# Substitutions in a nanobody designed against an FHA domain protein

The target was a protein from Hyphomicrobiales containing a forkhead-associated (FHA) domain, and the sequence used may represent only one domain of it. The site spanned several strands and their adjoining loops.

Target sequence: MSNETKITRRGEASGSGEALDDISTQLIRDKSNQVIGKLTVVEGPGAGNSVNVYSGTNQIGRGNDMRIQVNFGDDTISRQQHAVITYDAKNLEVRIYDGGKPGGLWVNGNRITADQAVKFGDLIKLGETTLKLEQA

Starting nanobody: EVQLVESGGGQVETGGSLRLSCQASGSTSSIKSMAWFRQRPGKEREFVATITVSSGYATYGSSVKGRFTISRDNAKSTVYLQMNSLKPEDTAVYYCYAYYSGGSSWGQGTQVTVSS

Co-folded model of the target and the binder:
Amino acid sequence: MSNETKITRRGEASGSGEALDDISTQLIRDKSNQVIGKLTVVEGPGAGNSVNVYSGTNQIGRGNDMRIQVNFGDDTISRQQHAVITYDAKNLEVRIYDGGKPGGLWVNGNRITADQAVKFGDLIKLGETTLKLEQA
Amino acid sequence: EVQLVESGGGQVETGGSLRLSCQASGSTSSIKSMAWFRQRPGKEREFVATITVSSGYATYGSSVKGRFTISRDNAKSTVYLQMNSLKPEDTAVYYCYAYYSGGSSWGQGTQVTVSS
């Protein structure tokens, strides 16, 4: 078929760009410990500070053994596992899990009672501290 | 670097129990937390449970809370997933994950099949 070359090249050019992006995403998904974003304190103690969010599991709390340590003076944030944020590079999805702690957990102003997906730009409140999830 | 090998998968009937193990090797003293994820047929991989090494605190996904228990034997650098009251929807490949100083690692997975 003499016209397949032009059709292939047009489709290839568009598809190649997306395919390269998919391959790069797959390589990132296969290399755990990738920084995928950050949480910036936008309200509460420590406003303006940021902490990294990594591929895999990210325990959040005041303790120094938390992958995401938020210890800027808000004692209503639990020391251990106030929340967990996960990112699975295979899925390209960020989820947040409630640790069941008295200080509470809110996403965009809504108290969460089950795990849910979160997007870059979302606001996450732990105790009296509000964090914005930002893309790296 | 830490390498992870899962074991203990297999076939079990609905309502049954199964215990998965994940043996870590390499720089195991640097491990800070371990976790289980699973991928059900036709679904995206999902979080199951995590445990912080220093404190032993655990967090669970809502679909397994109350039925599954994650635990760790520090002396053997092994994390376990005790799965009770199993349901057909628990059928999945279960993956071990570890976060440690300087990196993180995934295991290759172990198949769990829950029959009716």

The target's strands presented Thr57, Gln59, Val84 and Tyr97, while its loops supplied Ser32, Asp65, Met66, Arg67, Gln80 and Gln81, among others. Numbering runs sequentially along each chain and follows no antibody scheme. All structures and binding effects described here were predicted by computation, not measured. Each mutant was compared with the parent sequence, meaning the best design up to that point.

## 1. Position 103

The first mutant had histidine in place of Gly103, a residue of the binder's CDR3 loop that grazed target Asn33. The modeled complex suggested that this substitution greatly loosened binding, so the parent sequence was kept. No reliable binding arrangement emerged. The loop may have needed glycine's small size or backbone freedom.

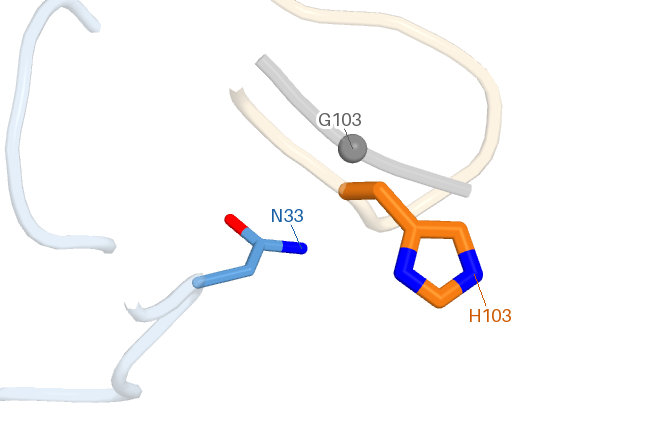
Histidine (orange) in place of binder Gly103 (gray), with target Asn33 (blue). Throughout, dashed lines are the polar contacts of just the one model drawn; the text goes by what most predictions agree on, which may be fewer bonds.

## 2. Position 33

Glutamate was put in place of Ser33, a CDR1 residue that hydrogen-bonded to target Gln59. When modeled, the substitution appeared to enhance binding, and it was carried forward. Glu33 packed against target Gln59 and hydrogen-bonded to both it and target Thr57, while binder Tyr57 gained a backbone hydrogen bond to target Gln81. The longer side chain probably helped by bridging two polar strand residues.

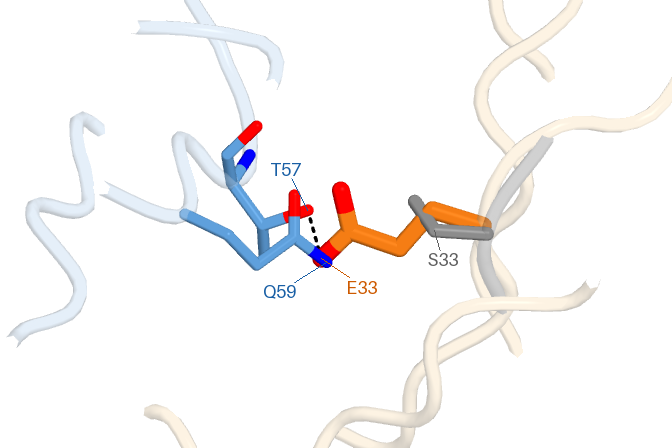
Glutamate in place of binder Ser33, with target Thr57 and Gln59.

## 3. Positions 57 and 59

CDR2 received aspartate in place of Tyr57 and leucine in place of Thr59. The tyrosine had rested on target Gln80 and Gln81, and the threonine had hydrogen-bonded to Gln81 and touched Val84. The predicted effect was favorable, and this mutant became the parent sequence.

Asp57 kept a backbone hydrogen bond to target Gln81 and formed a salt bridge with target Lys101. Leu59 lay against target Gln81, Val84 and Tyr97, a partly nonpolar patch suited to a hydrocarbon side chain. Either substitution, or both, could have produced the gain.

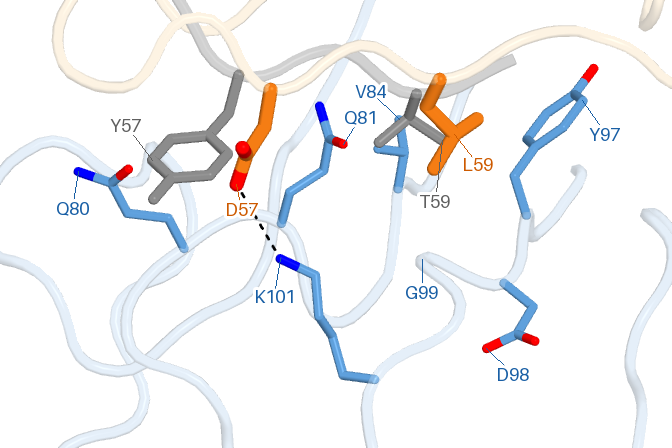
Aspartate and leucine in place of binder Tyr57 and Thr59, with target Gln81, Val84, Tyr97 and Lys101.

## 4. Positions 34 and 99

This mutant had tyrosine in place of Met34, which made no consistent target contact, and tryptophan in place of Tyr99, which leaned on target Arg67. The model suggested essentially unchanged binding, and neither substitution was kept. Tyr34 also stayed out of the interface, while Trp99 reached target Met66 as well as Arg67. Lost hydrogen bonds from binder Ser54 and Ser104 may have offset that added packing.

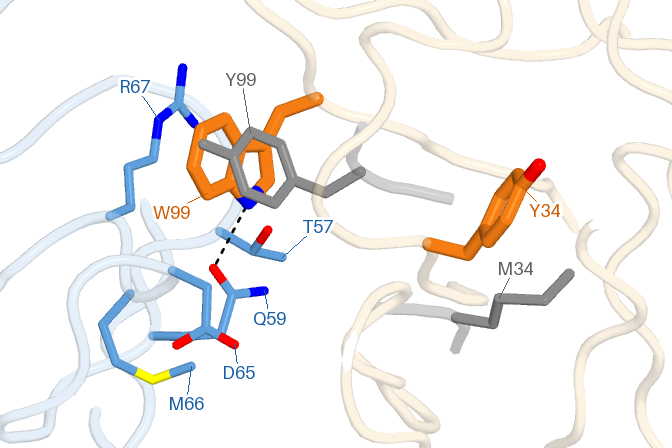
Tyrosine and tryptophan in place of binder Met34 and Tyr99, with target Gln59, Met66 and Arg67.

## 5. Positions 52, 55 and 102

The binder received isoleucine in place of Thr52, aspartate in place of Ser55 and isoleucine in place of Gly102. The threonine had hydrogen-bonded to target Gln59 and Gln81, the serine had bonded to Gln80, and the glycine had brushed Asn33. In the model, the combination appeared to impair binding severely, and it was discarded. No dependable complex was obtained. Lost hydrogen bonds or a new negative charge near target Asp65 were possible causes.

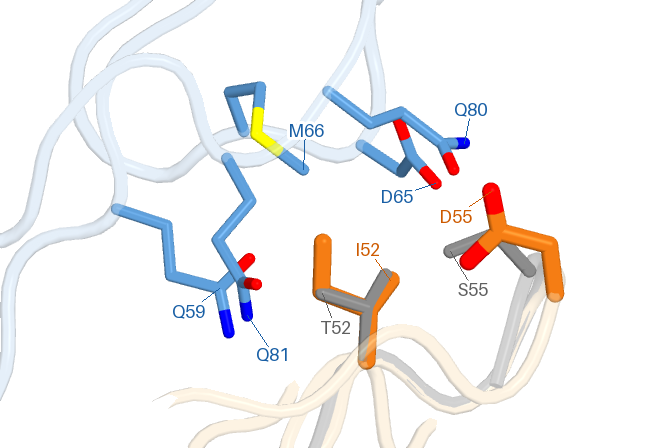
Isoleucine and aspartate in place of binder Thr52 and Ser55, with target Gln59, Asp65, Gln80 and Gln81.

## 6. Positions 57, 99 and 103

This mutant carried serine in place of Asp57, lysine in place of Tyr99 and arginine in place of Gly103. The old residues had, respectively, paired with target Lys101, packed against Arg67, and skimmed Ser32 and Asn33. The prediction was strongly unfavorable, and the parent sequence stood. The binder could not be placed with confidence. Removing a salt bridge and bringing positive charge toward target Arg67 may both have contributed.

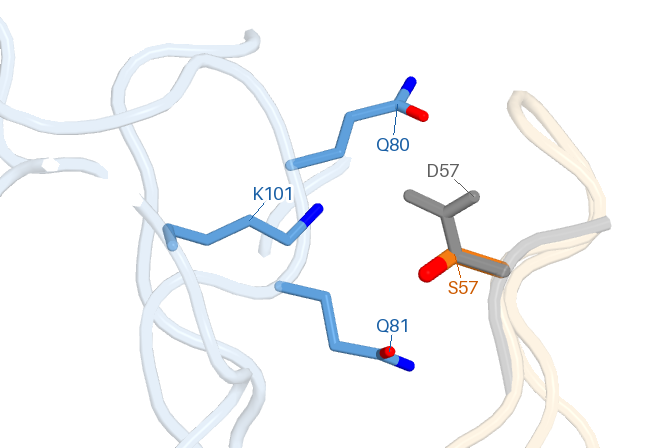
Serine in place of binder Asp57, with target Gln80, Gln81 and Lys101.

## 7. Position 99

Tryptophan in place of Tyr99, the binder residue resting on target Arg67, was next tried alone. The modeled complex suggested looser binding, and the substitution was not kept. Trp99 again covered target Met66 and Arg67, so the contacts did not explain the decline.

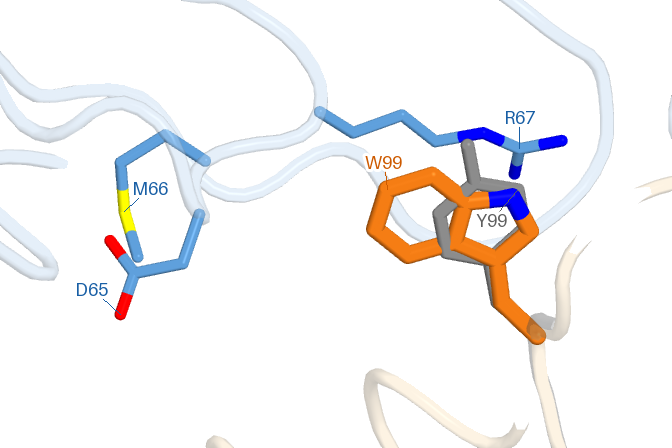
Tryptophan in place of binder Tyr99, with target Asp65, Met66 and Arg67.

## 8. Positions 35 and 59

The binder received glycine in place of Ala35, which lightly touched target Thr57, and arginine in place of Leu59, which sat against target Gln81, Val84 and Tyr97. Modeled together, these appeared to weaken binding greatly and were dropped. No trustworthy arrangement was found. A charged side chain plausibly suited the leucine's patch poorly, although glycine could also have destabilized the nanobody.

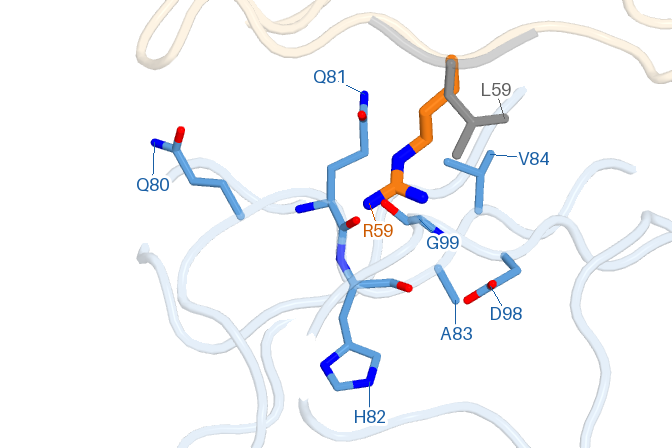
Arginine in place of binder Leu59, with target Gln81, Val84 and Asp98.

## 9. Positions 50 and 54

This mutant had glutamine in place of Thr50 and histidine in place of Ser54. The threonine had made glancing contact with target Gln59, Gln81 and Val84, and the serine had hydrogen-bonded to target Asp65 and Gln80. The computed effect was very unfavorable, and the parent sequence was retained.

Gln50 pressed against target Gln59 and Val84, while His54 lost the serine's hydrogen bonds. The binder shifted, gaining contact with target Asp30, but its Glu33, Phe37 and Phe47 all lost their hold on target Thr57. The larger side chains may not have fitted the original arrangement.

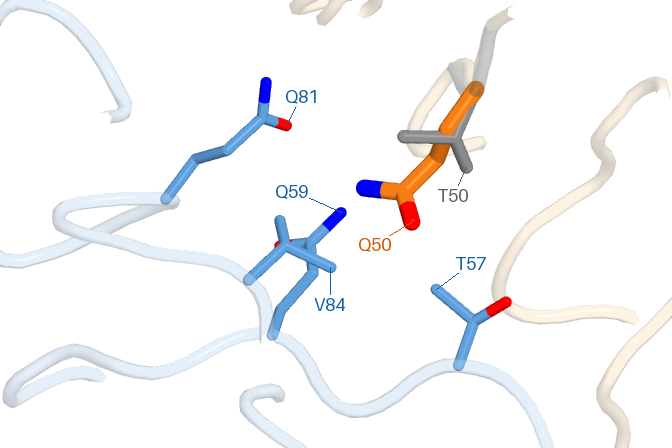
Glutamine in place of binder Thr50, with target Thr57, Gln59, Gln81 and Val84.

## 10. Positions 52, 57 and 58

CDR2 received glutamate in place of Thr52, leucine in place of Asp57 and proline in place of Ala58. The threonine had hydrogen-bonded to target Gln59 and Gln81, the aspartate had engaged Gln81 and Lys101, and the alanine had grazed Gln81. The prediction was favorable, and all three substitutions were carried forward.

Glu52 packed against target Gln59 and Met66, although close to the like charge of Asp65. Leu57 gave up the salt bridge but kept the backbone hydrogen bond and packed against target Gln81, which Pro58 only brushed. Better packing or a stiffer loop might have outweighed the electrostatic costs, but no substitution could be credited individually.

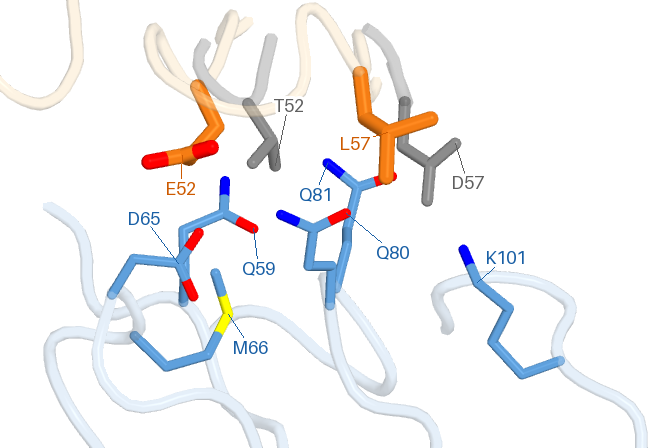
Glutamate and leucine in place of binder Thr52 and Asp57, with target Gln59, Asp65, Met66 and Gln81.

## 11. Positions 97 and 104

CDR3 received asparagine in place of Tyr97 and lysine in place of Ser104. The tyrosine had covered target Gly56 and Thr57 and hydrogen-bonded to Arg67, while the serine had bonded to the backbone of target Lys31 and Ser32. The model suggested far looser binding, and the mutant was set aside. It gave no reliable complex, perhaps because asparagine could not replace the ring's packing or because lysine disturbed the backbone contacts.

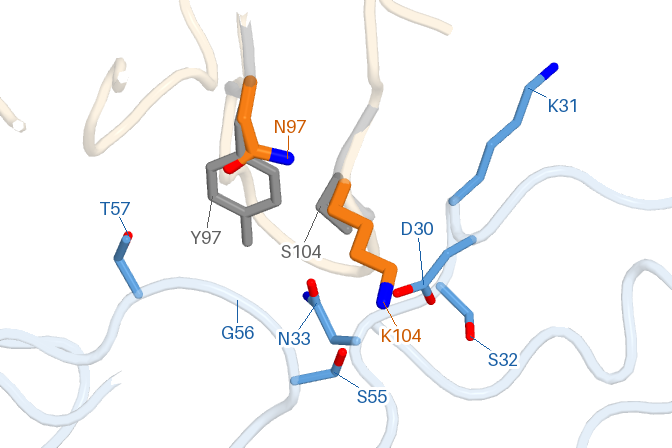
Asparagine and lysine in place of binder Tyr97 and Ser104, with target Lys31, Ser32, Gly56 and Thr57.

## 12. Positions 33 and 54

This mutant had serine in place of Glu33, which bridged target Thr57 and Gln59, and lysine in place of Ser54, which hydrogen-bonded to target Asp65. The modeled pair appeared to impair binding and was not kept. Ser33 bonded only to target Gln59, and Lys54 lay against target Asp65 without forming a salt bridge. Either lost hydrogen bond could have mattered, despite contacts gained elsewhere.

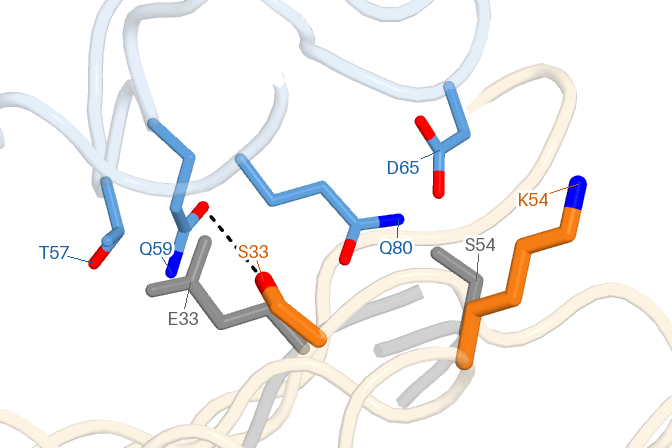
Serine and lysine in place of binder Glu33 and Ser54, with target Thr57, Gln59 and Asp65.

## 13. Position 59

Threonine was restored in place of binder Leu59, which packed against target Gln81, Val84 and Tyr97. The predicted effect was strongly unfavorable, so leucine stayed. The binder no longer had a well-defined placement, although earlier designs had accommodated threonine. This isolated reversal implied that the parent sequence relied on leucine's larger nonpolar surface.

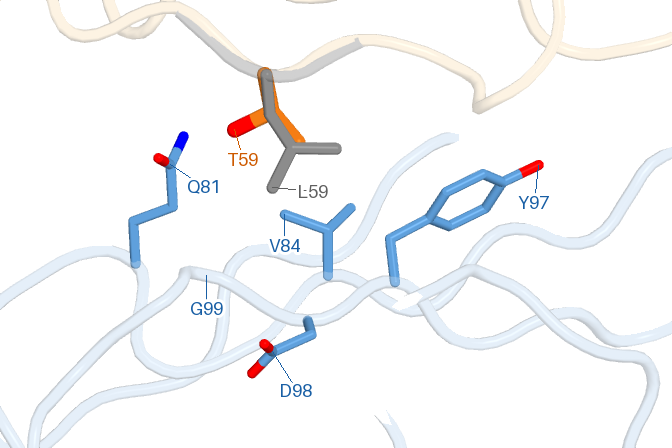
Threonine in place of binder Leu59, with target Gln81, Val84 and Tyr97.

## 14. Positions 33, 52 and 99

The binder received serine in place of Glu33, threonine in place of Glu52 and tryptophan in place of Tyr99. Glu33 had bonded to target Thr57 and Gln59, Glu52 had touched target Gln59 and Met66 near Asp65, and Tyr99 had rested on target Arg67. The modeled complex suggested tighter binding, and this mutant became the parent sequence.

Trp99 packed against target Met66 and Arg67 and now also hydrogen-bonded to target Gln59. Binder Ser33 and Thr50 bonded to the same glutamine, and Thr52 packed against it. Binder Ser55 and the Pro58 backbone gained hydrogen bonds to target Gln80 and Gln81, respectively. Tryptophan had not helped earlier, when Glu33 was present, so a smaller neighbor may have let it reach the glutamine. Relief of repulsion from target Asp65 may also have contributed.

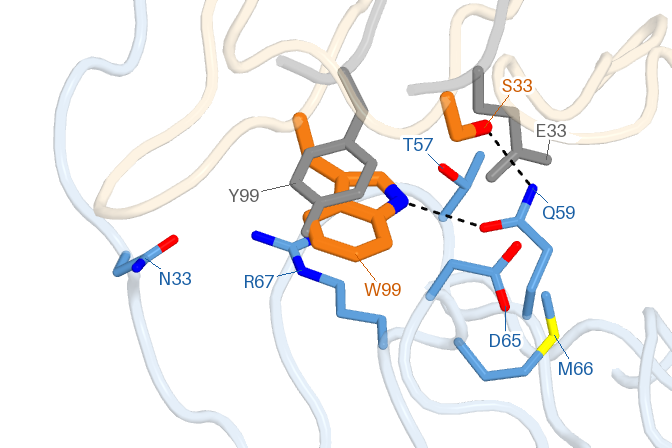
Serine and tryptophan in place of binder Glu33 and Tyr99, with target Thr57, Gln59, Met66 and Arg67.

## 15. Position 59

Isoleucine was put in place of binder Leu59, which contacted target Gln81, Val84 and Tyr97. When modeled, it appeared to weaken binding, and leucine was retained. Ile59 kept those partners and added target Gly99, but the backbone hydrogen bond from binder Pro58 to target Gln81 disappeared. Branching next to the backbone, a feature shared with threonine, may have fitted this position less well.

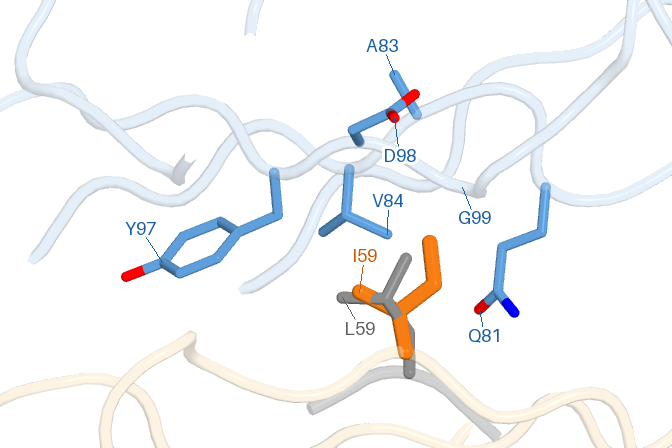
Isoleucine in place of binder Leu59, with target Gln81, Val84, Tyr97 and Gly99.

## 16. Positions 50, 97 and 102

This mutant carried glutamine in place of Thr50, aspartate in place of Tyr97 and arginine in place of Gly102. The threonine had bonded to target Gln59, the tyrosine had engaged target Ser55, Gly56, Thr57 and Arg67, and the glycine had skimmed Asn33. The prediction was very unfavorable, and none was kept.

Gln50 hydrogen-bonded to target Gln59 and Gln81, but Asp97 and Arg102 scarcely reached the target. The binder shifted, separating its Phe47 from target Thr57 and breaking the Trp99 hydrogen bond. Both Gln50 mutants had shifted, hinting at crowding, though losing the tyrosine ring was also a plausible cause.

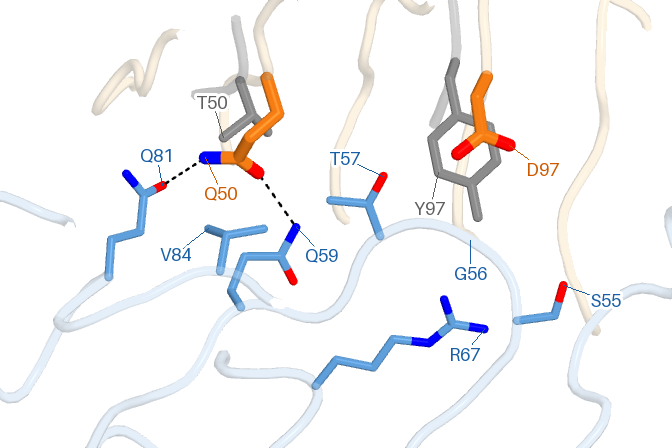
Glutamine and aspartate in place of binder Thr50 and Tyr97, with target Thr57, Gln59, Arg67 and Gln81.

## 17. Position 99

Asparagine was put in place of binder Trp99, which bonded to target Gln59 and covered Met66 and Arg67. The model suggested much looser binding, and tryptophan stayed. No convincing complex was found. A small amide could donate a hydrogen bond but presumably could not supply the broad packing surface of an aromatic ring.

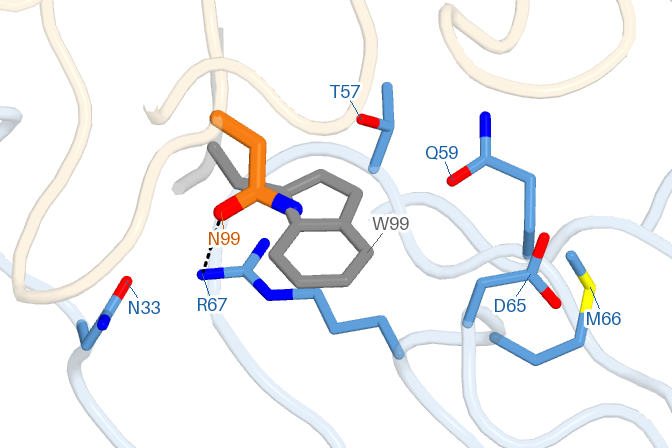
Asparagine in place of binder Trp99, with target Gln59, Met66 and Arg67.

## 18. Positions 58 and 104

The binder received isoleucine in place of Pro58, whose backbone bonded to target Gln81, and alanine in place of Ser104, which bonded to the backbone of target Ser32. In the model, the pair appeared to impair binding, and it was not adopted.

Ile58 kept its backbone bond, while Ala104 merely packed against target Ser32 and Asn33. Some contacts formed elsewhere, but binder Leu57, Ser62 and Trp99 lost hydrogen bonds. A more flexible CDR2 or the missing hydroxyl may have been responsible.

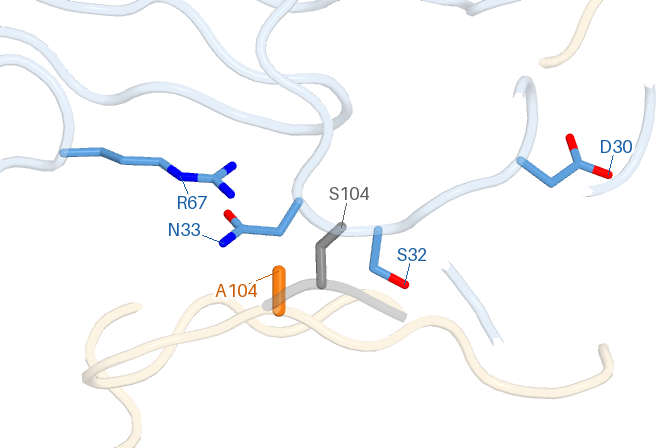
Alanine in place of binder Ser104, with target Ser32 and Asn33.

## The resulting design

Mutant 14 was the best design overall, with a confidently modeled interface and far better predicted binding than the starting nanobody. It had leucine in place of Tyr57, proline in place of Ala58, leucine in place of Thr59 and tryptophan in place of Tyr99.

Final sequence: EVQLVESGGGQVETGGSLRLSCQASGSTSSIKSMAWFRQRPGKEREFVATITVSSGLPLYGSSVKGRFTISRDNAKSTVYLQMNSLKPEDTAVYYCYAWYSGGSSWGQGTQVTVSS

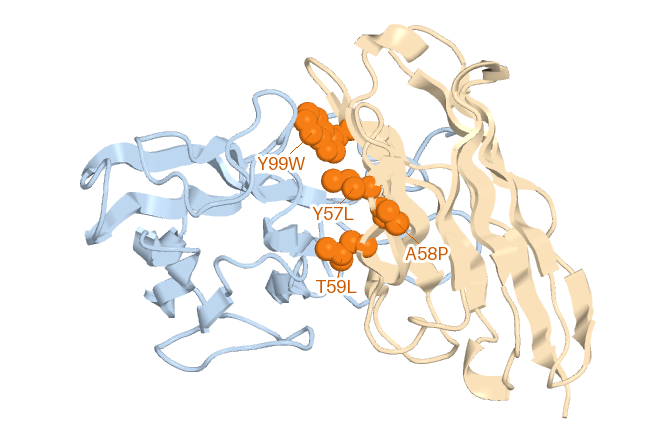
The final complex, with the target in pale blue, the binder in pale orange and the side chains that differ from the start as orange spheres.

## What the target wanted from a binder

The predictions most clearly favored leucine at binder position 59, against target Gln81, Val84 and Tyr97, and an aromatic ring at position 99, against target Arg67. Tryptophan was favored there only alongside Ser33 and Thr52, which joined Thr50 as small polar residues surrounding target Gln59.

With less direct evidence, the models favored binder Leu57 and Pro58 beside target Gln81, binder Tyr97 over target Gly56 and Thr57, and hydrogen-bonding serines at binder positions 54, 55 and 104. The framework contributed contacts that were never varied, including Phe37 and Phe47 on target Thr57, Arg45 paired with target Asp88, and Ser62 bonded to target Asp115.

The predictions disfavored threonine or isoleucine at binder position 59, asparagine at 99 and histidine at 103. They also disfavored combinations that enlarged positions 50, 54 or 102, removed the ring at 97, or introduced lysine or arginine. Overall, they favored a few well-fitted nonpolar and aromatic side chains, with small polar neighbors that left them room.